# Nanobody mutations at the interface with a Xanthomonas lectin

The target was a lectin from Xanthomonas.

Target sequence: MTNNAMGQLLDAAAHTGAAGVRVVAGVVGADGAVRNGAGYAVAHVSTGHYLVSFQPPFQALDGVSVTQIYPGDGSTCDNAVIIRLDAGQVLLKTGDGGGNQSDRDFSFVAIGQGGALA

Starting nanobody (numbered sequentially, not by an antibody scheme): QVQLQESGGGLVQAGGSLRLSCTTSGFTSSIVMVSWFRQAPGEEREFVGAIDLELDLLYYADSVKGRFTISRDNAKNTFYLQMNSLKTEDTAVYYCAASVPTRYPGVYRYYWGQGTQVTVSS

This is the structural model for those sequences.
């Protein structure tokens, strides 16, 4: 019995995109840096705007959830919203409690079909 | 029907330049974003850059910033990827993709091109 066996099974399902569900999840810093997770890239070129691109893109994207990580001085009014989503990318914006665009750390989970082409 | 076709790939020496084209046809709705991806042998398809036509923003992967530029020909349905200061690591099949609105706000349909090979020799 090893923890590796269970972790390898979960990684294989997530990375291979075996016929079924594929998960891409991550933690992204306010500067756009990838802090946790694999299978995506982030581009950050304007305040509070982030383009998350899946590597590889999904064959079909079923859904994405995005939540800002508390910056130490935020509130429950701080929010991230999805501007656009498709099988290849999620464009999102982050903001403060007053509704102003602000750079924030965030966490996300994307779930869909396929995508590991190889 | 809807098509994207890449062209302009080829063999180039390191330090050289190449311009790829992505020609779109058959779209009845406005394209809102055109993206470039690339795939090296044995690797996953990775993001290169995108032009957001609604927000007028350009996005680039860190590995290509300052070397690659995305642009559009307003007189034609053609998008360009200008690749300068090419490195052997840039060798890949390059794909363009287009995001198109659906009837559901915020949810977009995604179309791929067929790819064009870029080979950078040392």
């Amino acid at each position: 019995m090893t923890n590796n066996a269970m972790g390898q099974l979960l990684d294989a399902a997530a990375h291979t995109g075996a016929a079924g569900v594929r998960v891409v999840a991550g933690v992204v810093g306010a500067d756009g840096a990838v802090r946790n997770g694999a299978g995506y890239a982030v581009a950050h070129v304007s305040t509070g705007h982030y383009l998350v691109s899946f590597q590889p893109p999904f064959q079909a994207l079923d859904g994405v959830s995005v939540t800002q990580i508390y910056p130490g001085d935020g509130s429950t009014c701080d929010n991230a919203v999805i501007i656009r989503l498709d099988a290849g990318q999620v464009l999102l914006k982050t903001g403060d409690g007053g509704g102003n665009q602000s750079d924030r750390d965030f966490s996300f989970v994307a779930i869909g079909q396929g995508g590991a082409l190889a | 029907q809807v098509q994207l076709q890449e062209s302009g790939g080829g063999l180039v020496q390191a330090g050289g330049s190449l311009r790829l084209s992505c020609t779109t046809s058959g779209f009845t709705s406005s394209i809102v974003m055109v993206s470039w991806f690339r795939q090296a042998p044995g690797e996953e398809r990775e993001f290169v850059g995108a032009i957001d036509l609604e927000l007028d923003l350009l996005y680039y992967a860190d590995s290509v910033k300052g070397r690659f530029t995305i642009s559009r020909d307003n007189a034609k349905n053609t998008f360009y990827l200008q690749m300068n200061s090419l490195k052997t690591e840039d060798t890949a099949v390059y794909y363009c993709a287009a995001s198109v609105p659906t009837r559901y706000p915020g949810v977009y349909r995604y179309y791929w091109g067929q790819g064009t090979q870029v080979t950078v020799s040392s």

All structures and mutation outcomes below came from computational prediction, and none was measured.

## Contacts with target Gln89 and the patch around Val45

The first mutant carried S35N, in CDR1. Of the two, the starting design and this mutant, the better predicted binder was the starting design. Binder Ser35 hydrogen-bonded to target Gln89, and Asn35 did too. Elsewhere, binder Ser99 gained a hydrogen bond to Gln89, while binder Arg45 lost contact with target Pro57. The larger amide may have fitted less comfortably despite keeping the bond. The starting sequence remained the working design, the best so far and the parent of the next mutant.

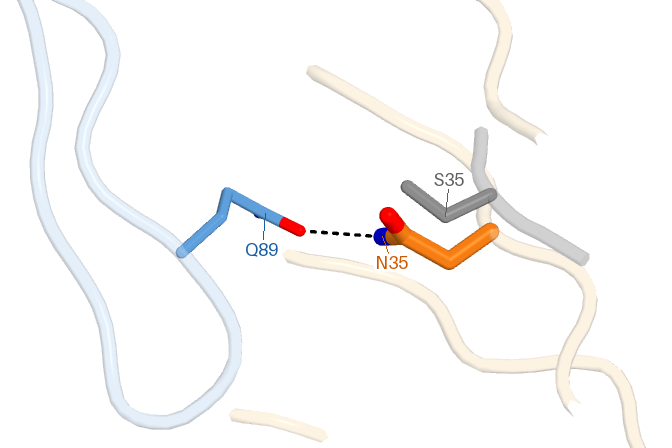
S35N beside target Gln89, with the old side chain in gray, the new one in orange and the target in blue. In every panel, a dashed line is a polar contact in that particular model; some don't hold up in repeat predictions, and the text doesn't count them.

With Y59L, in CDR2, the binder was expected to bind far less avidly. The ring of binder Tyr59 had rested on target Ala43, Val45 and Leu51, a nonpolar patch on the lectin's strands. The mutant could not be placed reliably on the target, so its contacts were unknown. Leucine is also hydrophobic, which suggested that the patch needed the breadth of an aromatic ring. Tyr59 stayed.

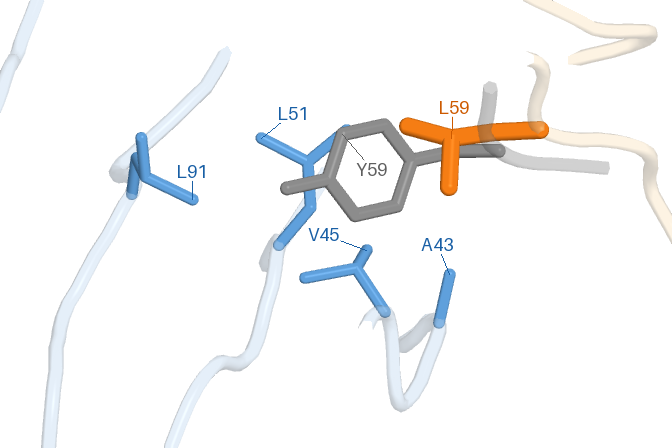
Y59L with target Ala43, Val45, Leu51 and Leu91.

As a result of S35A, in CDR1, much of the predicted affinity was lost. Alanine lacks the hydroxyl through which binder Ser35 could bond to target Gln89, and no dependable binding arrangement emerged for this mutant. Taken with S35N, this suggested that the position needed a side chain both small and able to hydrogen-bond. Serine was retained.

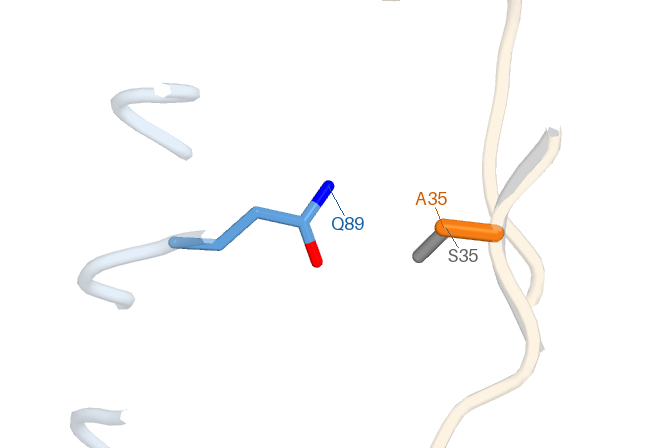
S35A with target Gln89.

## CDR3 along the target strand around Leu85 and Asp86

Within CDR3, the G106R mutation decreased the binder's predicted affinity. Binder Gly106 made a main-chain hydrogen bond with the backbone of target Leu85, and Arg106 preserved it, so the contacts did not explain the drop. A long, positively charged side chain may have been awkward near target Arg84. The mutation was dropped.

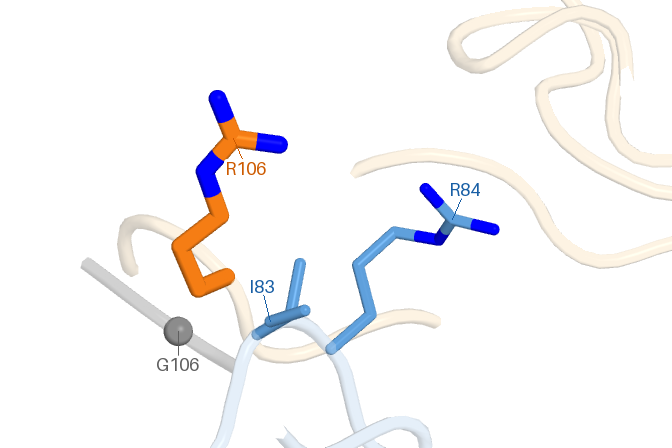
G106R with target Ile83 and Arg84.

In a word, the prediction for S99H, also in CDR3, was neutral. Binder Ser99 hydrogen-bonded to target Asp86. His99 kept that bond and reached target Gln89 as well, bonding to it and packing against it, while binder Tyr110 picked up target Pro57. The extra contacts brought no clear advantage, and the working design kept serine.

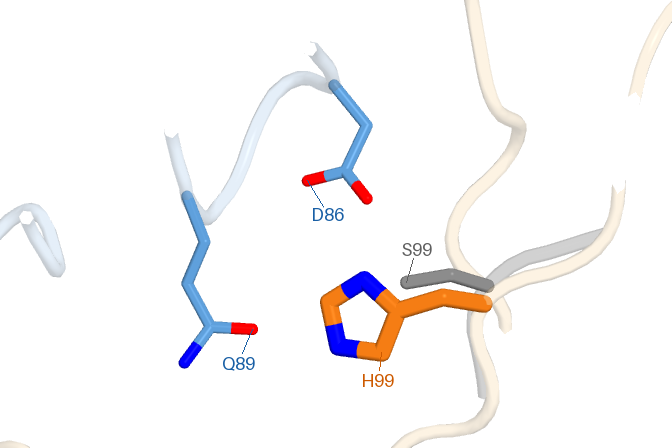
S99H with target Asp86 and Gln89.

Between the working design and the CDR3 mutant Y110L, the better predicted binder was the mutant. Binder Tyr110 had lain against target Asp86 and Gly88, whereas Leu110 touched only Asp86. Binder Phe37 now met target Gln89 and binder Val107 met target Leu85, although binder Arg45 left target Pro56. Removing the bulky ring may have let neighboring residues settle against the target. Y110L was carried forward.

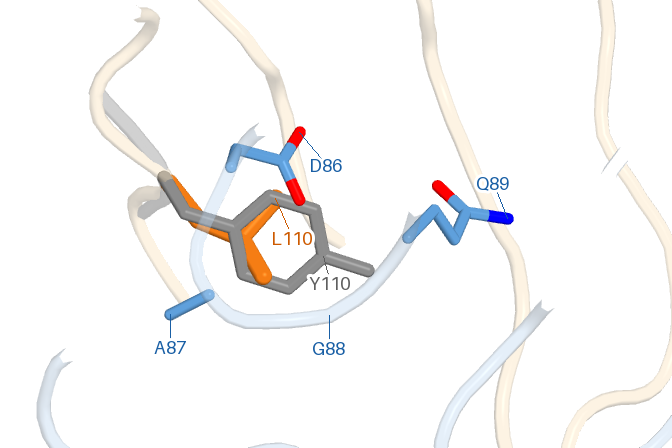
Y110L with target Asp86, Ala87, Gly88 and Gln89.

## CDR1 and CDR2 near target His49 and Leu51

With L57R, in CDR2, the binder was expected to hold the target much as before. Binder Leu57 contacted target Val45, while Arg57 lay against target His49 instead, and binder Met33 lost its contact with target Leu51. Tolerance of so different a side chain suggested a position with room for a charge to reach solvent. The working design was unchanged.

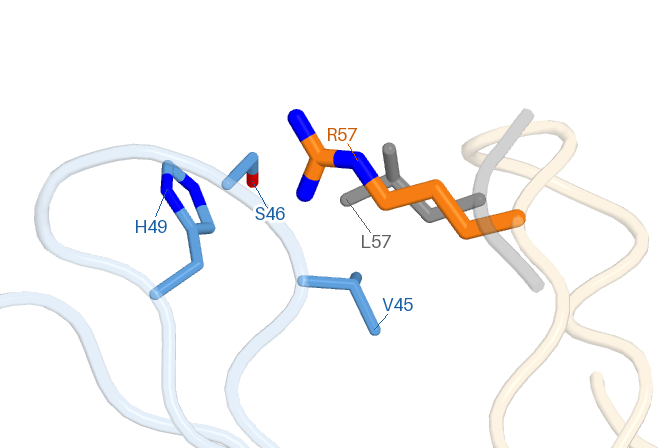
L57R with target Val45, Ser46 and His49.

As a result of M33L, in CDR1, predicted affinity was neither gained nor lost. Binder Met33 touched target Leu51, whereas Leu33 touched target Gln89, and binder Phe37 lost its own contact with Gln89. The two similarly sized hydrophobic side chains apparently served about equally well. Met33 was kept.

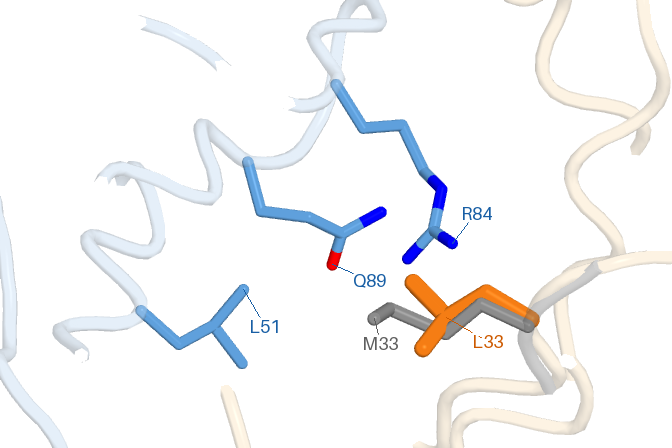
M33L with target Leu51, Arg84 and Gln89.

## CDR3 side chains beside target Ile83 to Asp86

The G106A mutation in CDR3 did not appreciably alter the modelled affinity. Binder Ala106 made the same backbone hydrogen bond with target Leu85 as glycine had. The position therefore seemed to have room for a methyl group, although arginine had been unfavorable there. Glycine remained in the working design.

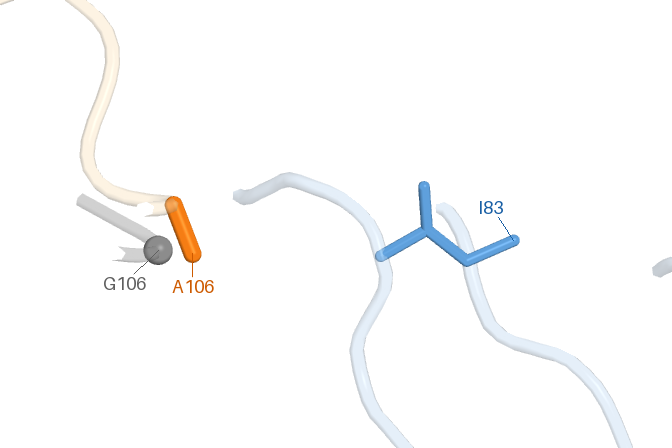
G106A with target Ile83.

Summed up in a word, the neighboring mutation V107M was predicted to be neutral. Binder Val107 sat against target Leu85, while Met107 only grazed it. Since loosening this contact had no clear cost, it probably contributed little to the interface. The mutation was not adopted.

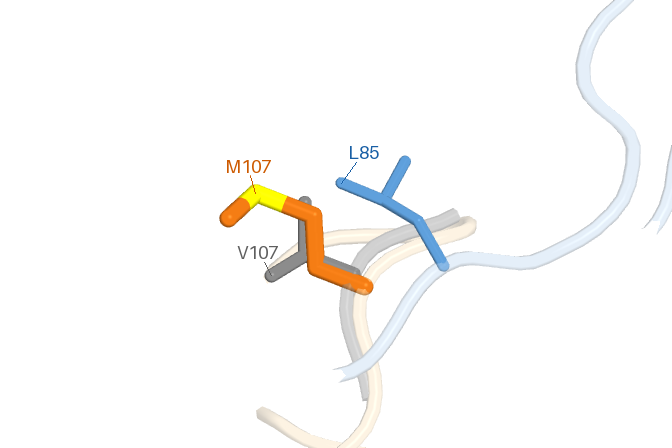
V107M with target Leu85.

Of the working design and its CDR3 mutant L110D, the working design was by far the better predicted binder. Both Leu110 and Asp110 contacted target Asp86, but the aspartate brought one negative charge close to another. Binder Val107 also came away from target Leu85. Repulsion between the carboxylates was the likely cause, since the earlier reduction in size from tyrosine to leucine had helped. Leu110 stayed.

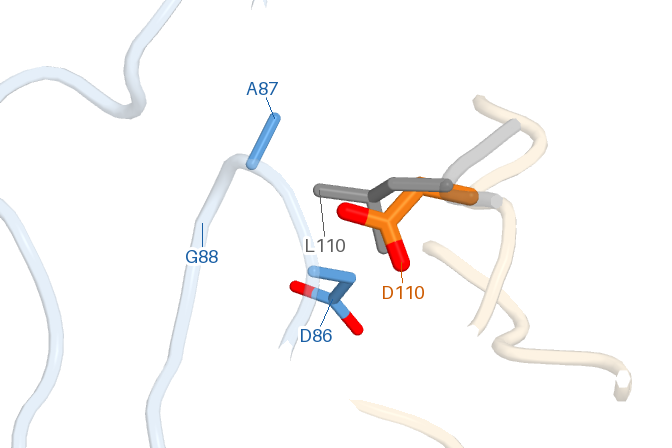
L110D with target Asp86, Ala87 and Gly88.

## The nonpolar patch and the target's charged Arg84 and Asp86

With Y59E, in CDR2, the binder was predicted to bind much more weakly. Where binder Tyr59 had covered target Ala43, Val45 and Leu51, Glu59 reached only Val45. Binder Met33 shifted from target Leu51 to Gln89, and binder Leu55 met target Leu91. Binder Val32 lost target Arg84, and binder Phe47 lost its backbone hydrogen bond to target Gln55. A charge on the nonpolar patch probably unsettled the wider interface, and the mutation was discarded.

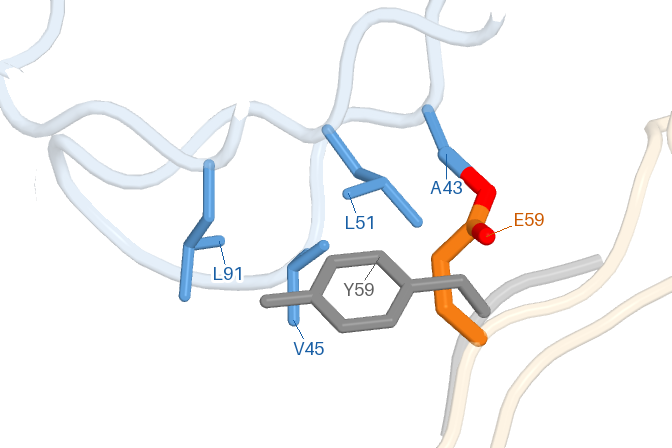
Y59E with target Ala43, Val45, Leu51 and Leu91.

As a result of S99K, V100T and R109K, made together in CDR3, predicted affinity was gained. Binder Ser99 had offered target Asp86 a hydrogen bond. Lys99 packed against Asp86, formed a salt bridge with it and hydrogen-bonded to target Gln89. Binder positions 100 and 109 had no persistent target contact before or after.

Target Arg84 also gained packing from binder Glu54 and a hydrogen bond from binder Tyr108, while binder Val107 and Leu110 eased away from target Leu85 and Asp86, respectively. The new charge pair was a plausible contributor, but no mutant isolated it. All three mutations entered the working design.

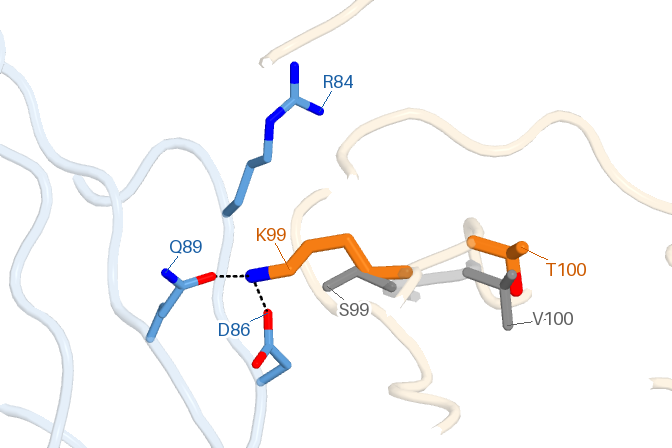
S99K and V100T with target Arg84, Asp86 and Gln89.

Within the binder, combining L57P in CDR2 with V107A and Y108F in CDR3 sharply decreased predicted affinity. Binder Leu57, which by then rested on target Ser46, gave way to a proline that only brushed target Val45. Binder position 107 remained marginal to target Leu85. Binder Phe108 kept the packing against target Arg84 and the backbone bond with Leu85 but, lacking tyrosine's hydroxyl, lost the hydrogen bond to Arg84.

Contacts of binder Phe37 with target Pro57 and of binder Glu54 with Arg84 also loosened. Either the missing hydroxyl or proline's constraint on CDR2 could have mattered, but the three mutations could not be separated. None was kept.

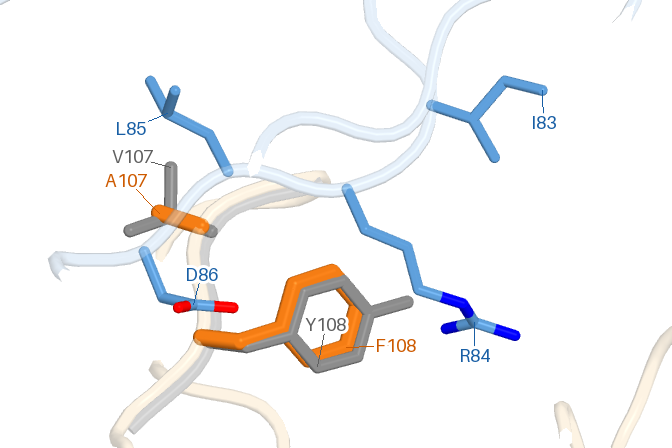
Y108F and V107A with target Ile83, Arg84, Leu85 and Asp86.

For Y108W alone, the one-word prediction was worse. Binder Trp108 still lay against target Arg84 and kept the backbone bond with target Leu85, but tyrosine's hydrogen bond to Arg84 was gone. Arg84 also lost packing from binder Val32 and Glu54. New contacts from binder Phe47, Leu55 and Val107, to target Gln89, Arg84 and Leu85 respectively, apparently did not compensate. Tyrosine's size and hydroxyl seemed to suit the site better, and it was retained.

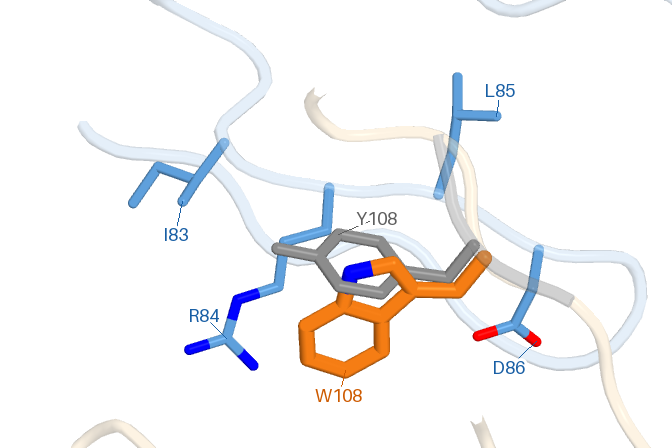
Y108W with target Ile83, Arg84, Leu85 and Asp86.

## CDR2 across the target's strands

The next mutant combined D52W and Y59L in CDR2 with Y108H in CDR3. Of this mutant and the working design, the latter was much the better predicted binder. Binder Asp52 had formed a salt bridge with target Arg84, binder Tyr108 had bonded to the same arginine, and binder Tyr59 had covered the nonpolar patch. No trustworthy complex was obtained for the mutant, which was set aside. Y59L alone had been very damaging earlier, so the result said little about the other two mutations.

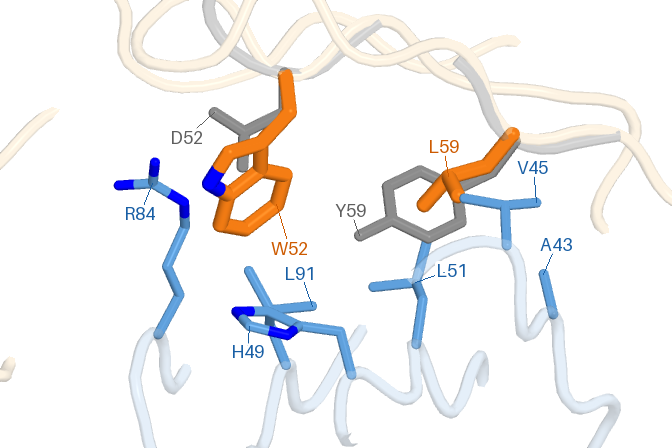
Y59L and D52W laid onto the working design's pose, with target Ala43, Val45, His49, Leu51, Arg84 and Leu91.

With Y59F, the binder was expected to bind the target more avidly. Binder Phe59 kept tyrosine's contacts with target Ala43, Val45 and Leu51 and added target Leu91. Nearby, binder Leu55 gained target Ile83 and binder Leu57 gained target His49. Alongside the leucine and glutamate results, this suggested that the patch favored an aromatic ring, preferably one without a polar hydroxyl to accommodate. Y59F joined the working design.

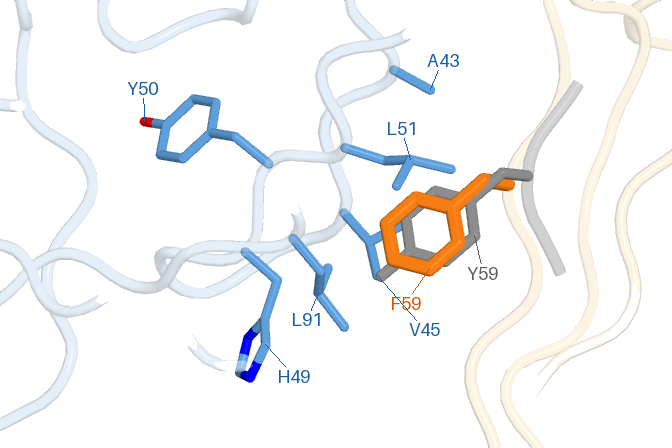
Y59F with target Ala43, Val45, His49, Tyr50, Leu51 and Leu91.

As a result of D52R, predicted affinity fell steeply. The mutation replaced binder Asp52, a salt-bridge partner of target Arg84, with another arginine. The mutant's placement was too uncertain for contacts to be read, but turning an attraction into a repulsion was the likely explanation. Asp52 stayed.

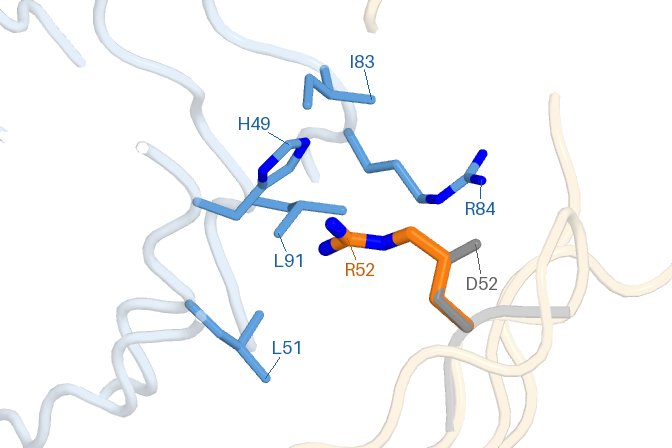
D52R laid onto the working design's pose, with target His49, Leu51, Ile83, Arg84 and Leu91.

Within CDR2, L58W left the computed affinity essentially unaltered. Binder Leu58 made only glancing contact with target Val45, and the much larger Trp58 did no more. This side chain probably pointed away from the interface, unlike its neighbor Phe59. The mutation was not carried forward.

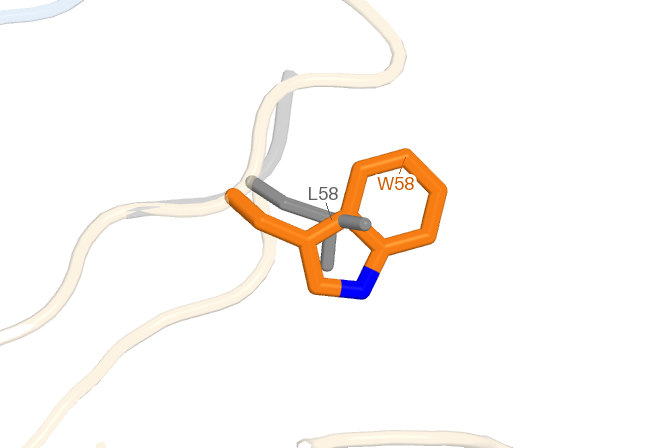
L58W, with no target residue near enough to be drawn.

## The whole interface

The best design overall carried Y59F, S99K, V100T, R109K and Y110L. It was predicted to bind far better than the starting nanobody, and its interface was modelled with confidence.

Its sequence was: QVQLQESGGGLVQAGGSLRLSCTTSGFTSSIVMVSWFRQAPGEEREFVGAIDLELDLLFYADSVKGRFTISRDNAKNTFYLQMNSLKTEDTAVYYCAAKTPTRYPGVYKLYWGQGTQVTVSS

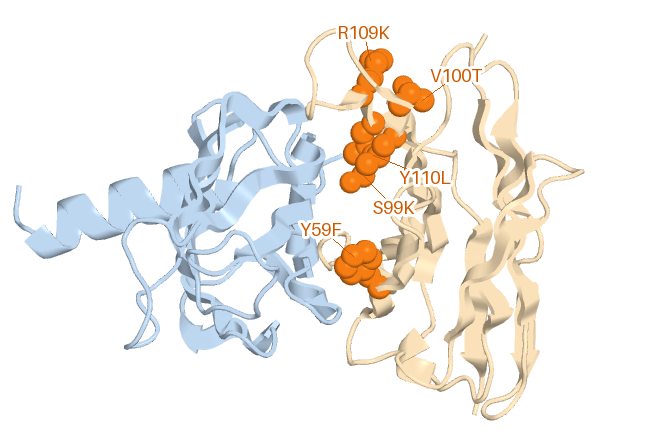
The whole final complex, with the target in pale blue, the binder in pale orange and the side chains that differ from the start as orange spheres.

The predictions favored a binder with an aromatic ring at position 59, preferably phenylalanine, over target Ala43, Val45, Leu51 and Leu91. Around target Arg84, they favored acidic Asp52, accompanied by a second salt bridge from binder Glu54, and the ring and hydroxyl of binder Tyr108. Target Gln89 was best served by a small hydrogen-bonding serine at binder position 35. Near target Asp86, the preferred binder had leucine at 110 and a salt-bridging lysine at 99, although the lysine was only tested alongside other mutations.

The backbones of binder Gly106 and Tyr108 held CDR3 against target Leu85, with a small residue preferred at 106. The binder's framework, including Phe47 and Trp112, added contacts along the target from Leu51 to Pro57 but was never varied. Binder positions 33, 57, 58 and 107 each tolerated the single substitution tried there.

The predictions argued against placing like charges beside target Arg84 or Asp86, trading the ring at binder position 59 for an aliphatic or acidic side chain, and giving up the hydroxyl-bearing residues at binder positions 35 and 108.